A nanobody against a HIT domain-containing protein

A glutamate stood out from a helix of the target, a HIT domain-containing protein, and the starting nanobody met its acidic side chain with two arginines, a tyrosine and a methionine. The rest of the site ran along that helix and onto a neighbouring strand. All structures and binding effects described here were predicted from computer models, not measured.

Target sequence: MHAFNDFQLHERLAADTISLGRSRLCEMRLMNDRTWPWVILVPAVPGIREIYELEVTEQHRLLAESSALSKEMMALFDGDKMNVAALGNMVPQLHLHHIVRFQGDPAWPGPVWGAQPPVPYDEPGLASVLEKLSPVISFLA

Starting nanobody: DVQLQASGGGSVQAGGSLRLSCVASQNILSLKMIGWYRQVPGSQRERVALIFKTLNIYAGSVEGRFTISRDNAKNSIYLQMNNLKPEDSAVYYCRALKDDDYWGQGTQVTVSS

A model of the two together, with the target as the first chain:
């Protein structure tokens, strides 16, 4: 296992998201766009760009955390579909998006990227979504 | 009816440290969120650091340099600001969310190069 103090979150990820703390493997981030429930897992391993660069045990851990997060988010937000993606052209640091989709959401049925400008959380909205996410954050920590 | 009193601002050279304090008039455990915002003249207030339950939430520009903490017995929160940069210069405000939004008076932080 790599040393956590050598890991550094990419500055664009830090700027666009809100910290949810750490799981056993990942930095957990809330995308600052209230249009969709959207959580990103960033394996806290230095220098990782692709899933296959993780050790096999880390790959299994990442999938376990991604699956648990997805399952809980779908139940909590009563979603229609989970979108899971790693899109690294702009931010090469490996980061795995988890986005709850609803039929009729502003991008449905297309991907959320490029659909509209981000709609940041205000403070009451942030408190509300953090309250909803608290059980899964605690479980993965 | 949450009153917030911020203090600890001042002038410091780049690389220096400051510690801000905010005293709440109510038990901070009864608040949904409490933390720090900052404002540069001509800009909107931006989130710096918040406490939500056991989570400490930081703006990306201060993550790793700033630490928010609380002292429940004194109904206080603190912002330890290390490795300060000129772009950290702003008026810093304490903010709490309960039923409504509550703001403290600002405290000026000035970081000279």
């Amino acid at each position: 296992m790599h040393a956590f103090n050598d890991f550094q979150l990419h500055e664009r990820l830090a700027a666009d998201t809100i910290s949810l703390g750490r799981s056993r493997l990942c930095e957990m981030r809330l995308m600052n766009d209230r249009t969709w429930p959207w959580v990103i897992l960033v394996p806290a391993v230095p220098g990782i760009r692709e899933i296959y660069e993780l050790e096999v045990t880390e790959q299994h851990r990442l999938l376990a955390e991604s699956s648990a997060l997805s399952k809980e988010m779908m139940a909590l937000f009563d979603g229609d579909k989970m979108n899971v993606a790693a899109l690294g052209n702009m931010v090469p640091q490996l980061h795995l998006h988890h986005i709850v989709r609803f039929q009729g959401d502003p991008a449905w049925p297309g991907p959320v990227w490029g659909a509209q400008p981000p709609v940041p959380y205000d403070e009451p909205g942030l408190a509300s979504v953090l309250e909803k996410l608290s059980p899964v954050i605690s479980f993965l920590a | 009816d949450v009153q917030l009193q911020a203090s600890g601002g001042g002038s410091v050279q780049a690389g220096g440290s400051l510690r801000l304090s905010c005293v709440a008039s109510q038990n901070i455990l009864s608040l949904k969120m409490i933390g720090w915002y900052r404002q540069v003249p001509g800009s909107q207030r931006e989130r710096v650091a918040l406490i939500f339950k056991t989570l400490n939430i930081y703006a990306g520009s201060v993550e790793g340099r700033f630490t928010i903490s609380r002292d429940n017995a004194k109904n206080s929160i603190y912002l330890q600001m290390n490795n300060l940069k000129p772009e950290d210069s702003a008026v810093y405000y304490c903010r709490a969310l309960k039923d409504d939004d509550y703001w403290g008076q600002g405290t000026q932080v000035t970081v000279s190069s």

Residues are numbered sequentially along each chain, not by an antibody scheme. The glutamate was the target's Glu123.

The first candidate had valine in place of the binder's Met33, a CDR1 residue that lay against the target's Glu123 and Ala127. The predicted hold on the target was far looser, and the swap was dropped. No reliable bound arrangement emerged, perhaps because short, branched valine could not reach the helix as methionine had.

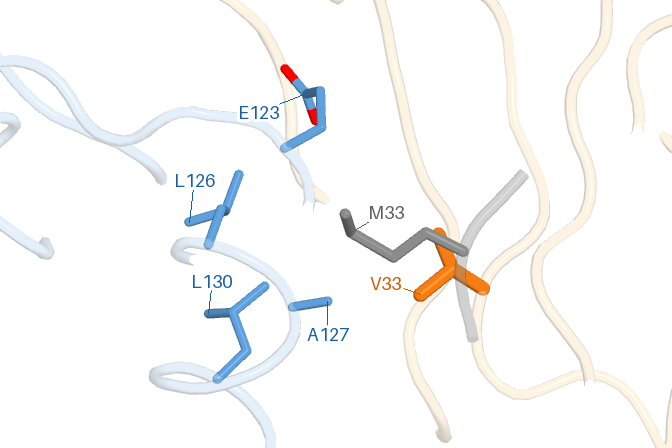
Valine in place of Met33 near Glu123, Leu126, Ala127 and Leu130, with the old side chain gray, the new one orange and target residues blue. Here and below, any dashes link polar atoms that lie close in one sampled model; the description keeps to bonds found in a majority of the models.

Asparagine was tried in place of Arg95 in CDR3, which touched the target's Glu123 and formed a salt bridge with it. This gave a much stronger predicted binder, which became the best design so far. Asn95 made no lasting contact, while the binder's Arg47 gained a hydrogen bond to the backbone of the target's Tyr121, and Met33 lost touch with Ala127. With Arg47 already pairing with the glutamate, a second bulky arginine may have crowded the site.

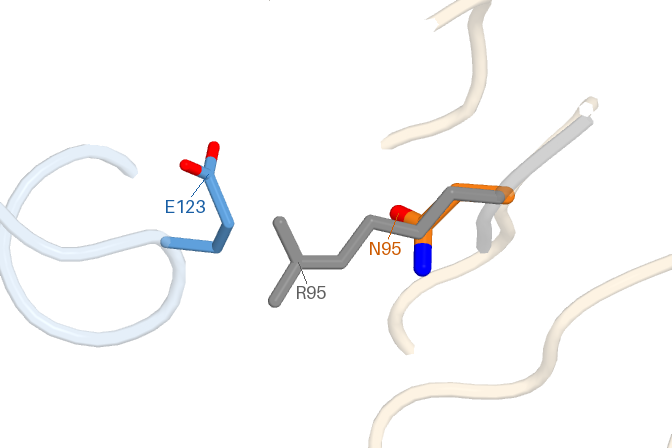
Asparagine in place of Arg95, with the target's Glu123.

Alanine then stood in place of Met33, which now rested on the target's Glu123. The hold was predicted to loosen greatly, so methionine stayed. Again no dependable complex was obtained, suggesting that the position needed a long side chain.

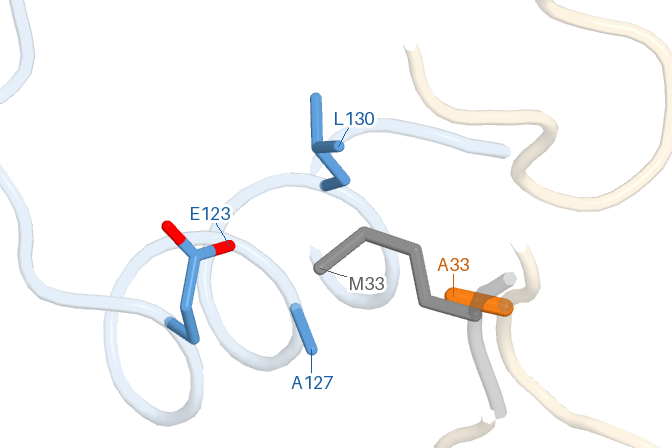
Alanine in place of Met33, with the target's Glu123, Ala127 and Leu130.

The next candidate put valine in place of Leu97, a CDR3 residue lying on the target's Pro124. It was expected to bind far more tightly and became the best design so far, with Asn95 retained. Val97 touched Glu123 and Ala127 as well as Pro124. The binder's Met33 regained Ala127 and Ile57 reached Ser19, although Phe52 left Ala127, Glu63 lost its salt bridge to the target's Arg29, and Asp101 came near the like charge of Glu123. The shorter side chain probably let the loop settle closer to the helix.

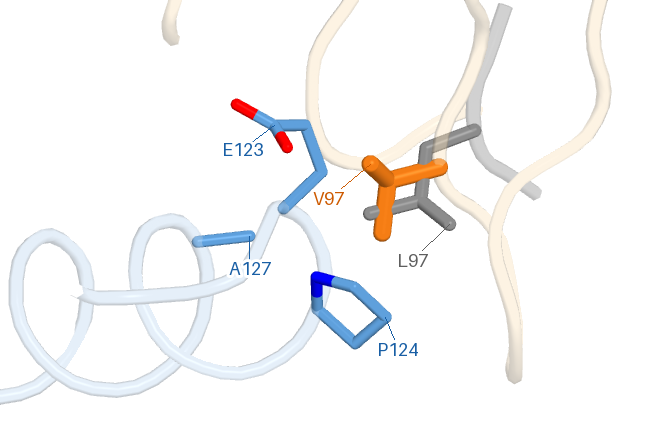
Valine in place of Leu97, with the target's Glu123, Pro124 and Ala127.

Phenylalanine was put in place of Lys32 in CDR1, which only grazed the target's Ala127. Its computed binding was worse than that of the best design so far, and lysine stayed. The ring also just brushed Ala127, so the contacts did not explain the loss.

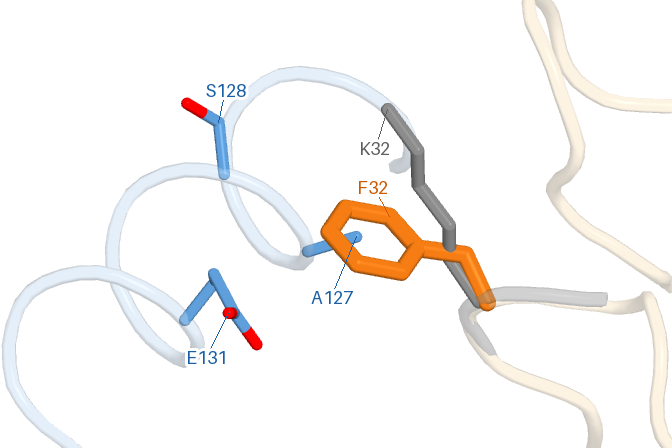
Phenylalanine in place of Lys32, with the target's Ala127, Ser128 and Glu131.

Threonine in place of Asn56 altered a CDR2 residue with no regular target contact. The swap was predicted to be neutral and was not kept. Threonine likewise stayed clear of the target.

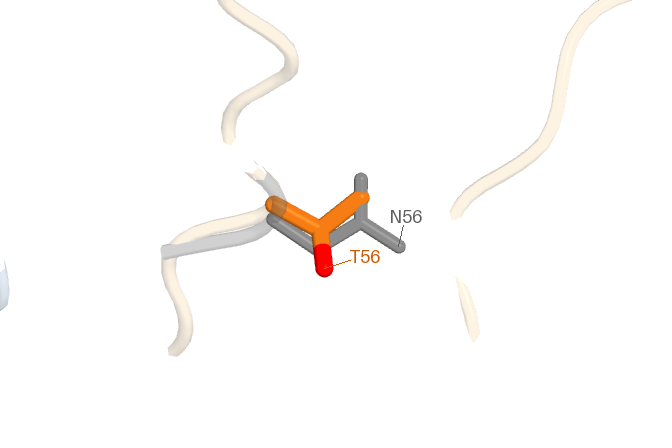
Threonine in place of Asn56, with no target residue near enough to draw.

Another candidate carried histidine in place of Asn95, which lightly touched the target's Glu123. The modelled hold was looser, and asparagine remained. Histidine pressed against Glu123, while the binder's Asp101 no longer did and Ile57 lost Ser19. As with arginine, extra bulk beside the glutamate seemed to disturb the fit.

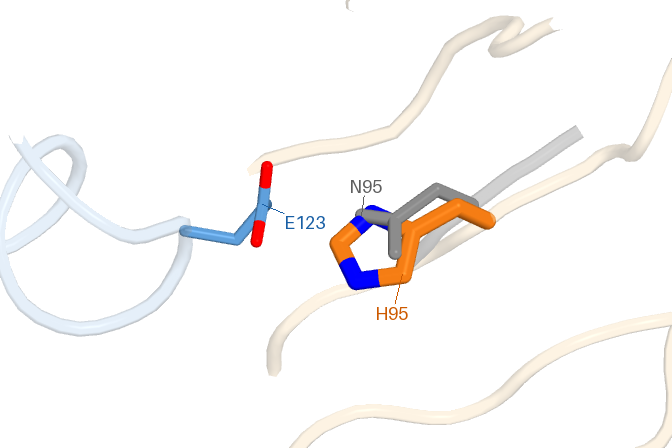
Histidine in place of Asn95, with the target's Glu123.

Lysine in place of Asp99 reversed the charge of a CDR3 residue that had no consistent partner on the target. It left an equally good predicted binder and was not adopted. Lysine merely skimmed Pro124, probably too far out for its charge to matter.

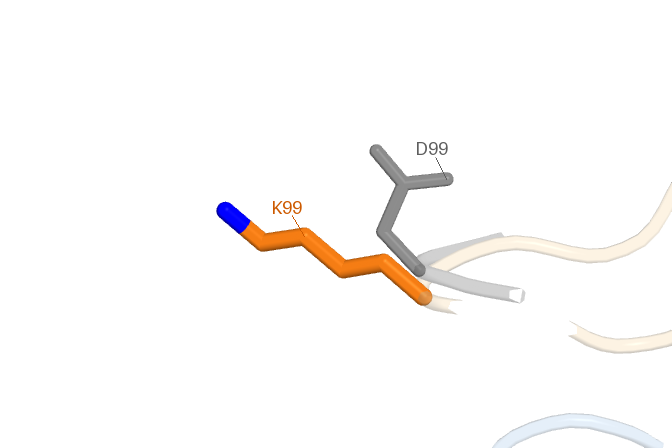
Lysine in place of Asp99, with no target residue near enough to draw.

Aspartate was introduced in place of Thr54, another CDR2 residue without a settled contact. The hold was expected to stay about the same, and threonine was retained. The added charge found no partner on the target.

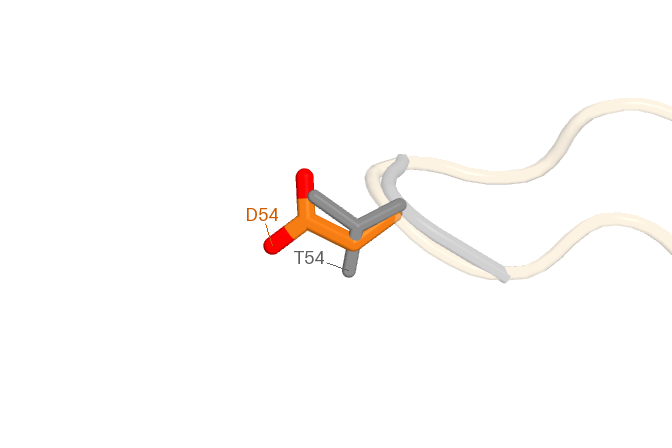
Aspartate in place of Thr54, with no target residue near enough to draw.

Asparagine was placed at the binder's Asp101 in CDR3, which lay against the target's Glu123 and Pro124, acid beside acid. The variant was predicted to bind about as well as the best design so far and was set aside. Asn101 kept both contacts and hydrogen-bonded to Glu123, while the binder's Trp103 reached Glu123 and Arg47 touched Ile18. However, Tyr37 lost its hydrogen bond to Glu123, and Arg47 lost both its salt bridge and its bond to Tyr121. The gains and losses apparently cancelled.

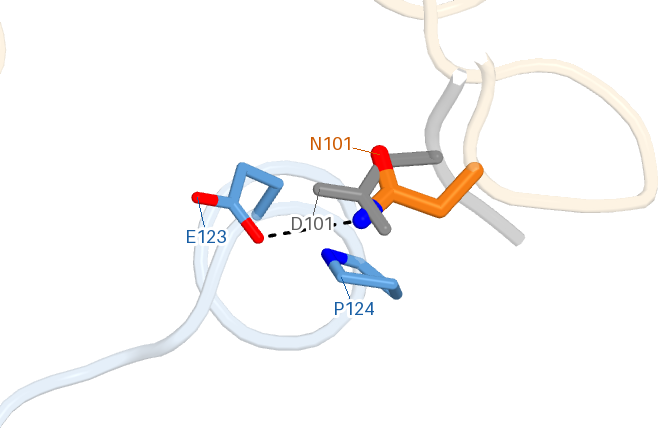
Asparagine in place of Asp101, with the target's Glu123 and Pro124.

Methionine was tried in place of Lys32, at the fringe of the target's Ala127. Computed binding was equivalent, and lysine stayed. Methionine rested more fully on Ala127, while the binder's Ile57 lost Ser19. A flexible chain, charged or not, seemed to suit this position better than a rigid ring.

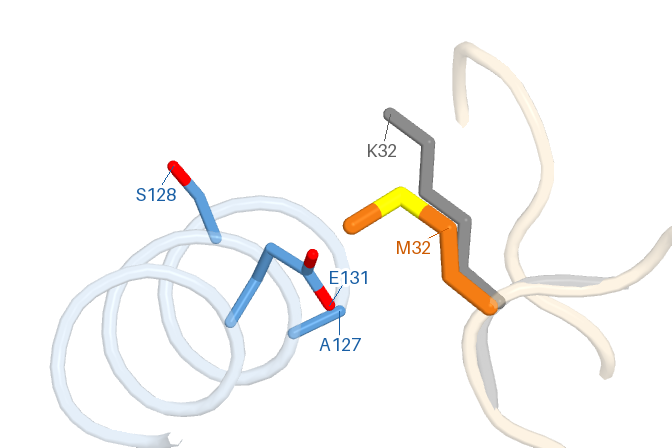
Methionine in place of Lys32, with the target's Ala127, Ser128 and Glu131.

Tryptophan in place of Phe52 enlarged a CDR2 ring that lay on the target's Leu130 and Glu131. The swap was neutral in the prediction and was not carried forward. Tryptophan kept those contacts and extended to Ser134 and Ile137, but covering more surface brought no evident benefit.

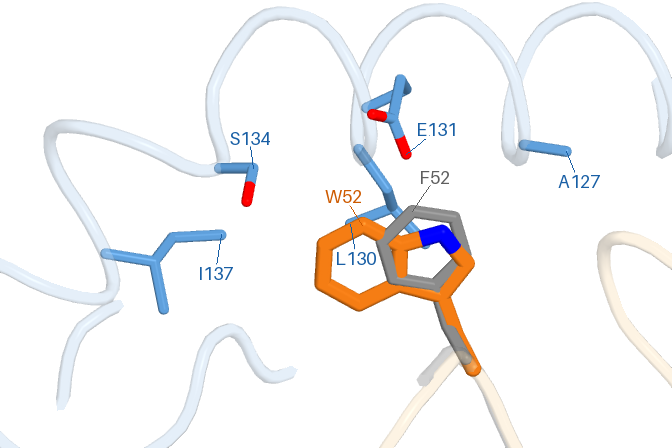
Tryptophan in place of Phe52, with the target's Ala127, Leu130, Glu131, Ser134 and Ile137.

Leucine was put in place of Asp100, a CDR3 residue that just reached the target's Pro124. The modelled hold was neither tighter nor looser, so aspartate remained. Leucine also only brushed the proline, presumably burying little surface, and the binder's Ile57 slipped off Ser19.

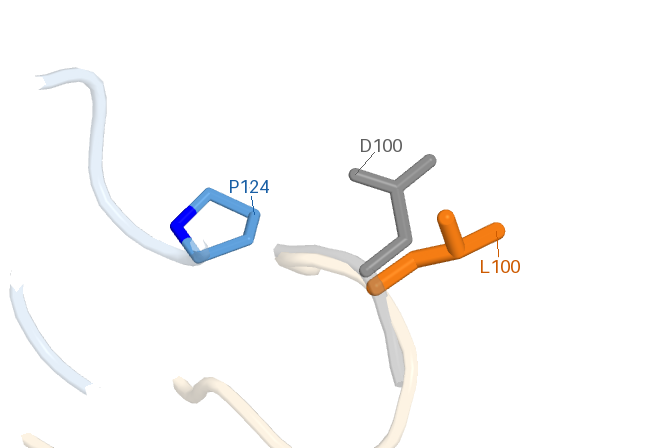
Leucine in place of Asp100, with the target's Pro124.

One residue along, leucine stood in place of Asp101, against the target's Glu123 and Pro124. This made a much weaker predicted binder and was discarded. Leucine touched the same residues, the binder's Lys53 gained a hydrogen bond to Ser134, and Ile57 lost Ser19. Since asparagine had been tolerated, the likely cause was a nonpolar group covering the glutamate's charge, rather than the loss of the binder's acid.

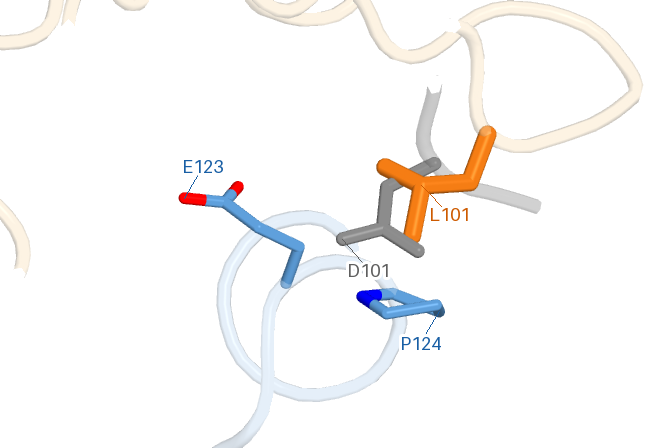
Leucine in place of Asp101, with the target's Glu123 and Pro124.

Serine in place of Leu55 shortened a CDR2 residue that rested on Leu20 in the target's strand. The hold was predicted to remain much as it was, and leucine was kept. Serine lost that contact while the binder's Phe52 picked up Ala127, so the leucine pairing appeared dispensable.

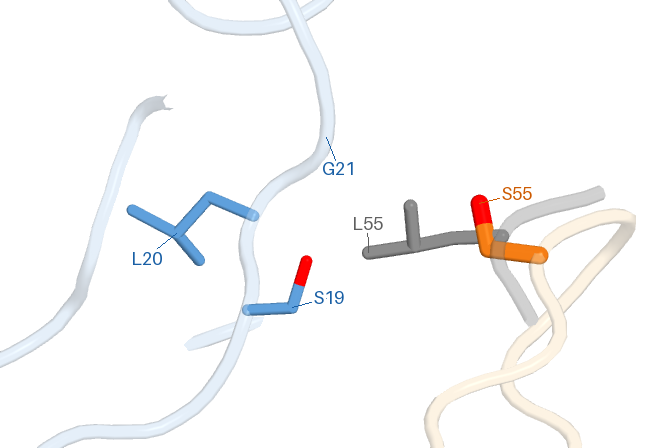
Serine in place of Leu55, with the target's Ser19, Leu20 and Gly21.

Isoleucine in place of Phe52 removed the ring from the target's Leu130 and Glu131. The variant was expected to match the best design so far and was not taken up. Isoleucine kept both contacts and added Ala127. The binder's Lys32 bonded to Ser128 and formed a salt bridge with Glu131, and Lys53 lay against Glu131, while Leu55 left Leu20. This patch seemed to need nonpolar cover but not necessarily a ring.

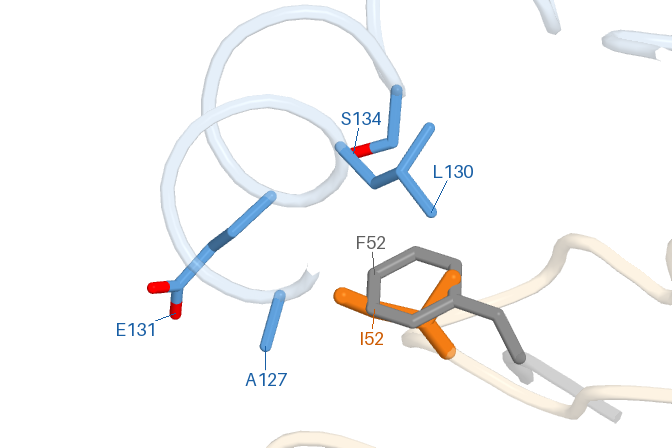
Isoleucine in place of Phe52, with the target's Ala127, Leu130, Glu131 and Ser134.

Tyrosine in place of Phe52 added a hydroxyl to the ring over the same Leu130 and Glu131. Its computed binding was worse, and phenylalanine stayed. Tyrosine kept both contacts and hydrogen-bonded to the backbone of Glu131, but the binder's Lys53 lost its salt bridge to that residue. As the larger tryptophan had been accepted, the hydroxyl was a likelier cause than size.

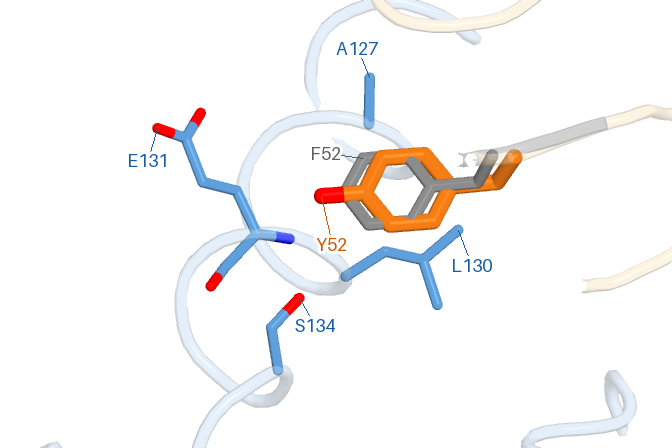
Tyrosine in place of Phe52, with the target's Ala127, Leu130, Glu131 and Ser134.

The best design overall carried asparagine in place of Arg95 and valine in place of Leu97. It was predicted to bind far better than the starting nanobody, with a confidently modelled interface.

Final nanobody: DVQLQASGGGSVQAGGSLRLSCVASQNILSLKMIGWYRQVPGSQRERVALIFKTLNIYAGSVEGRFTISRDNAKNSIYLQMNNLKPEDSAVYYCNAVKDDDYWGQGTQVTVSS

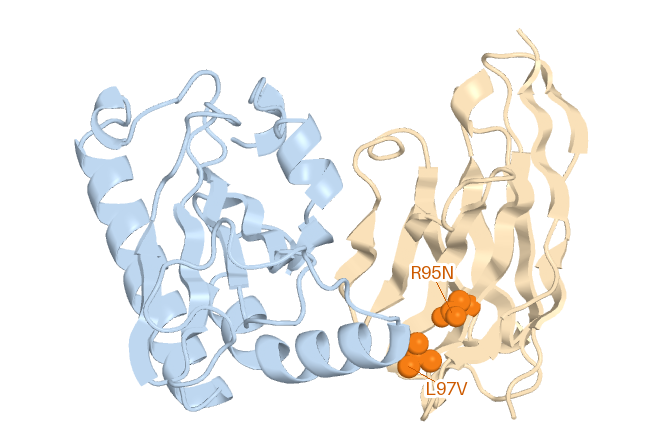
The whole final complex, with the target pale blue, the binder pale orange and the side chains that differ from the start shown as orange spheres.

The predictions favored a close, uncrowded fit around the target's Glu123. The binder's framework residues Tyr37 and Arg47, never swapped themselves, supplied its hydrogen bond and salt bridge. Around them the models preferred long methionine at position 33, small asparagine at 95, compact valine at 97 against Pro124 and Ala127, and polar aspartate or asparagine at 101. Further along the helix, they favored a largely nonpolar side chain at 52 over Leu130, with the binder's Lys53 paired to Glu131. Binder positions 54, 55, 56, 99 and 100 were indifferent to the swaps tried. The choices predicted to weaken binding were short side chains at 33, bulky ones at 95, leucine at 97 or 101, phenylalanine at 32 and tyrosine at 52.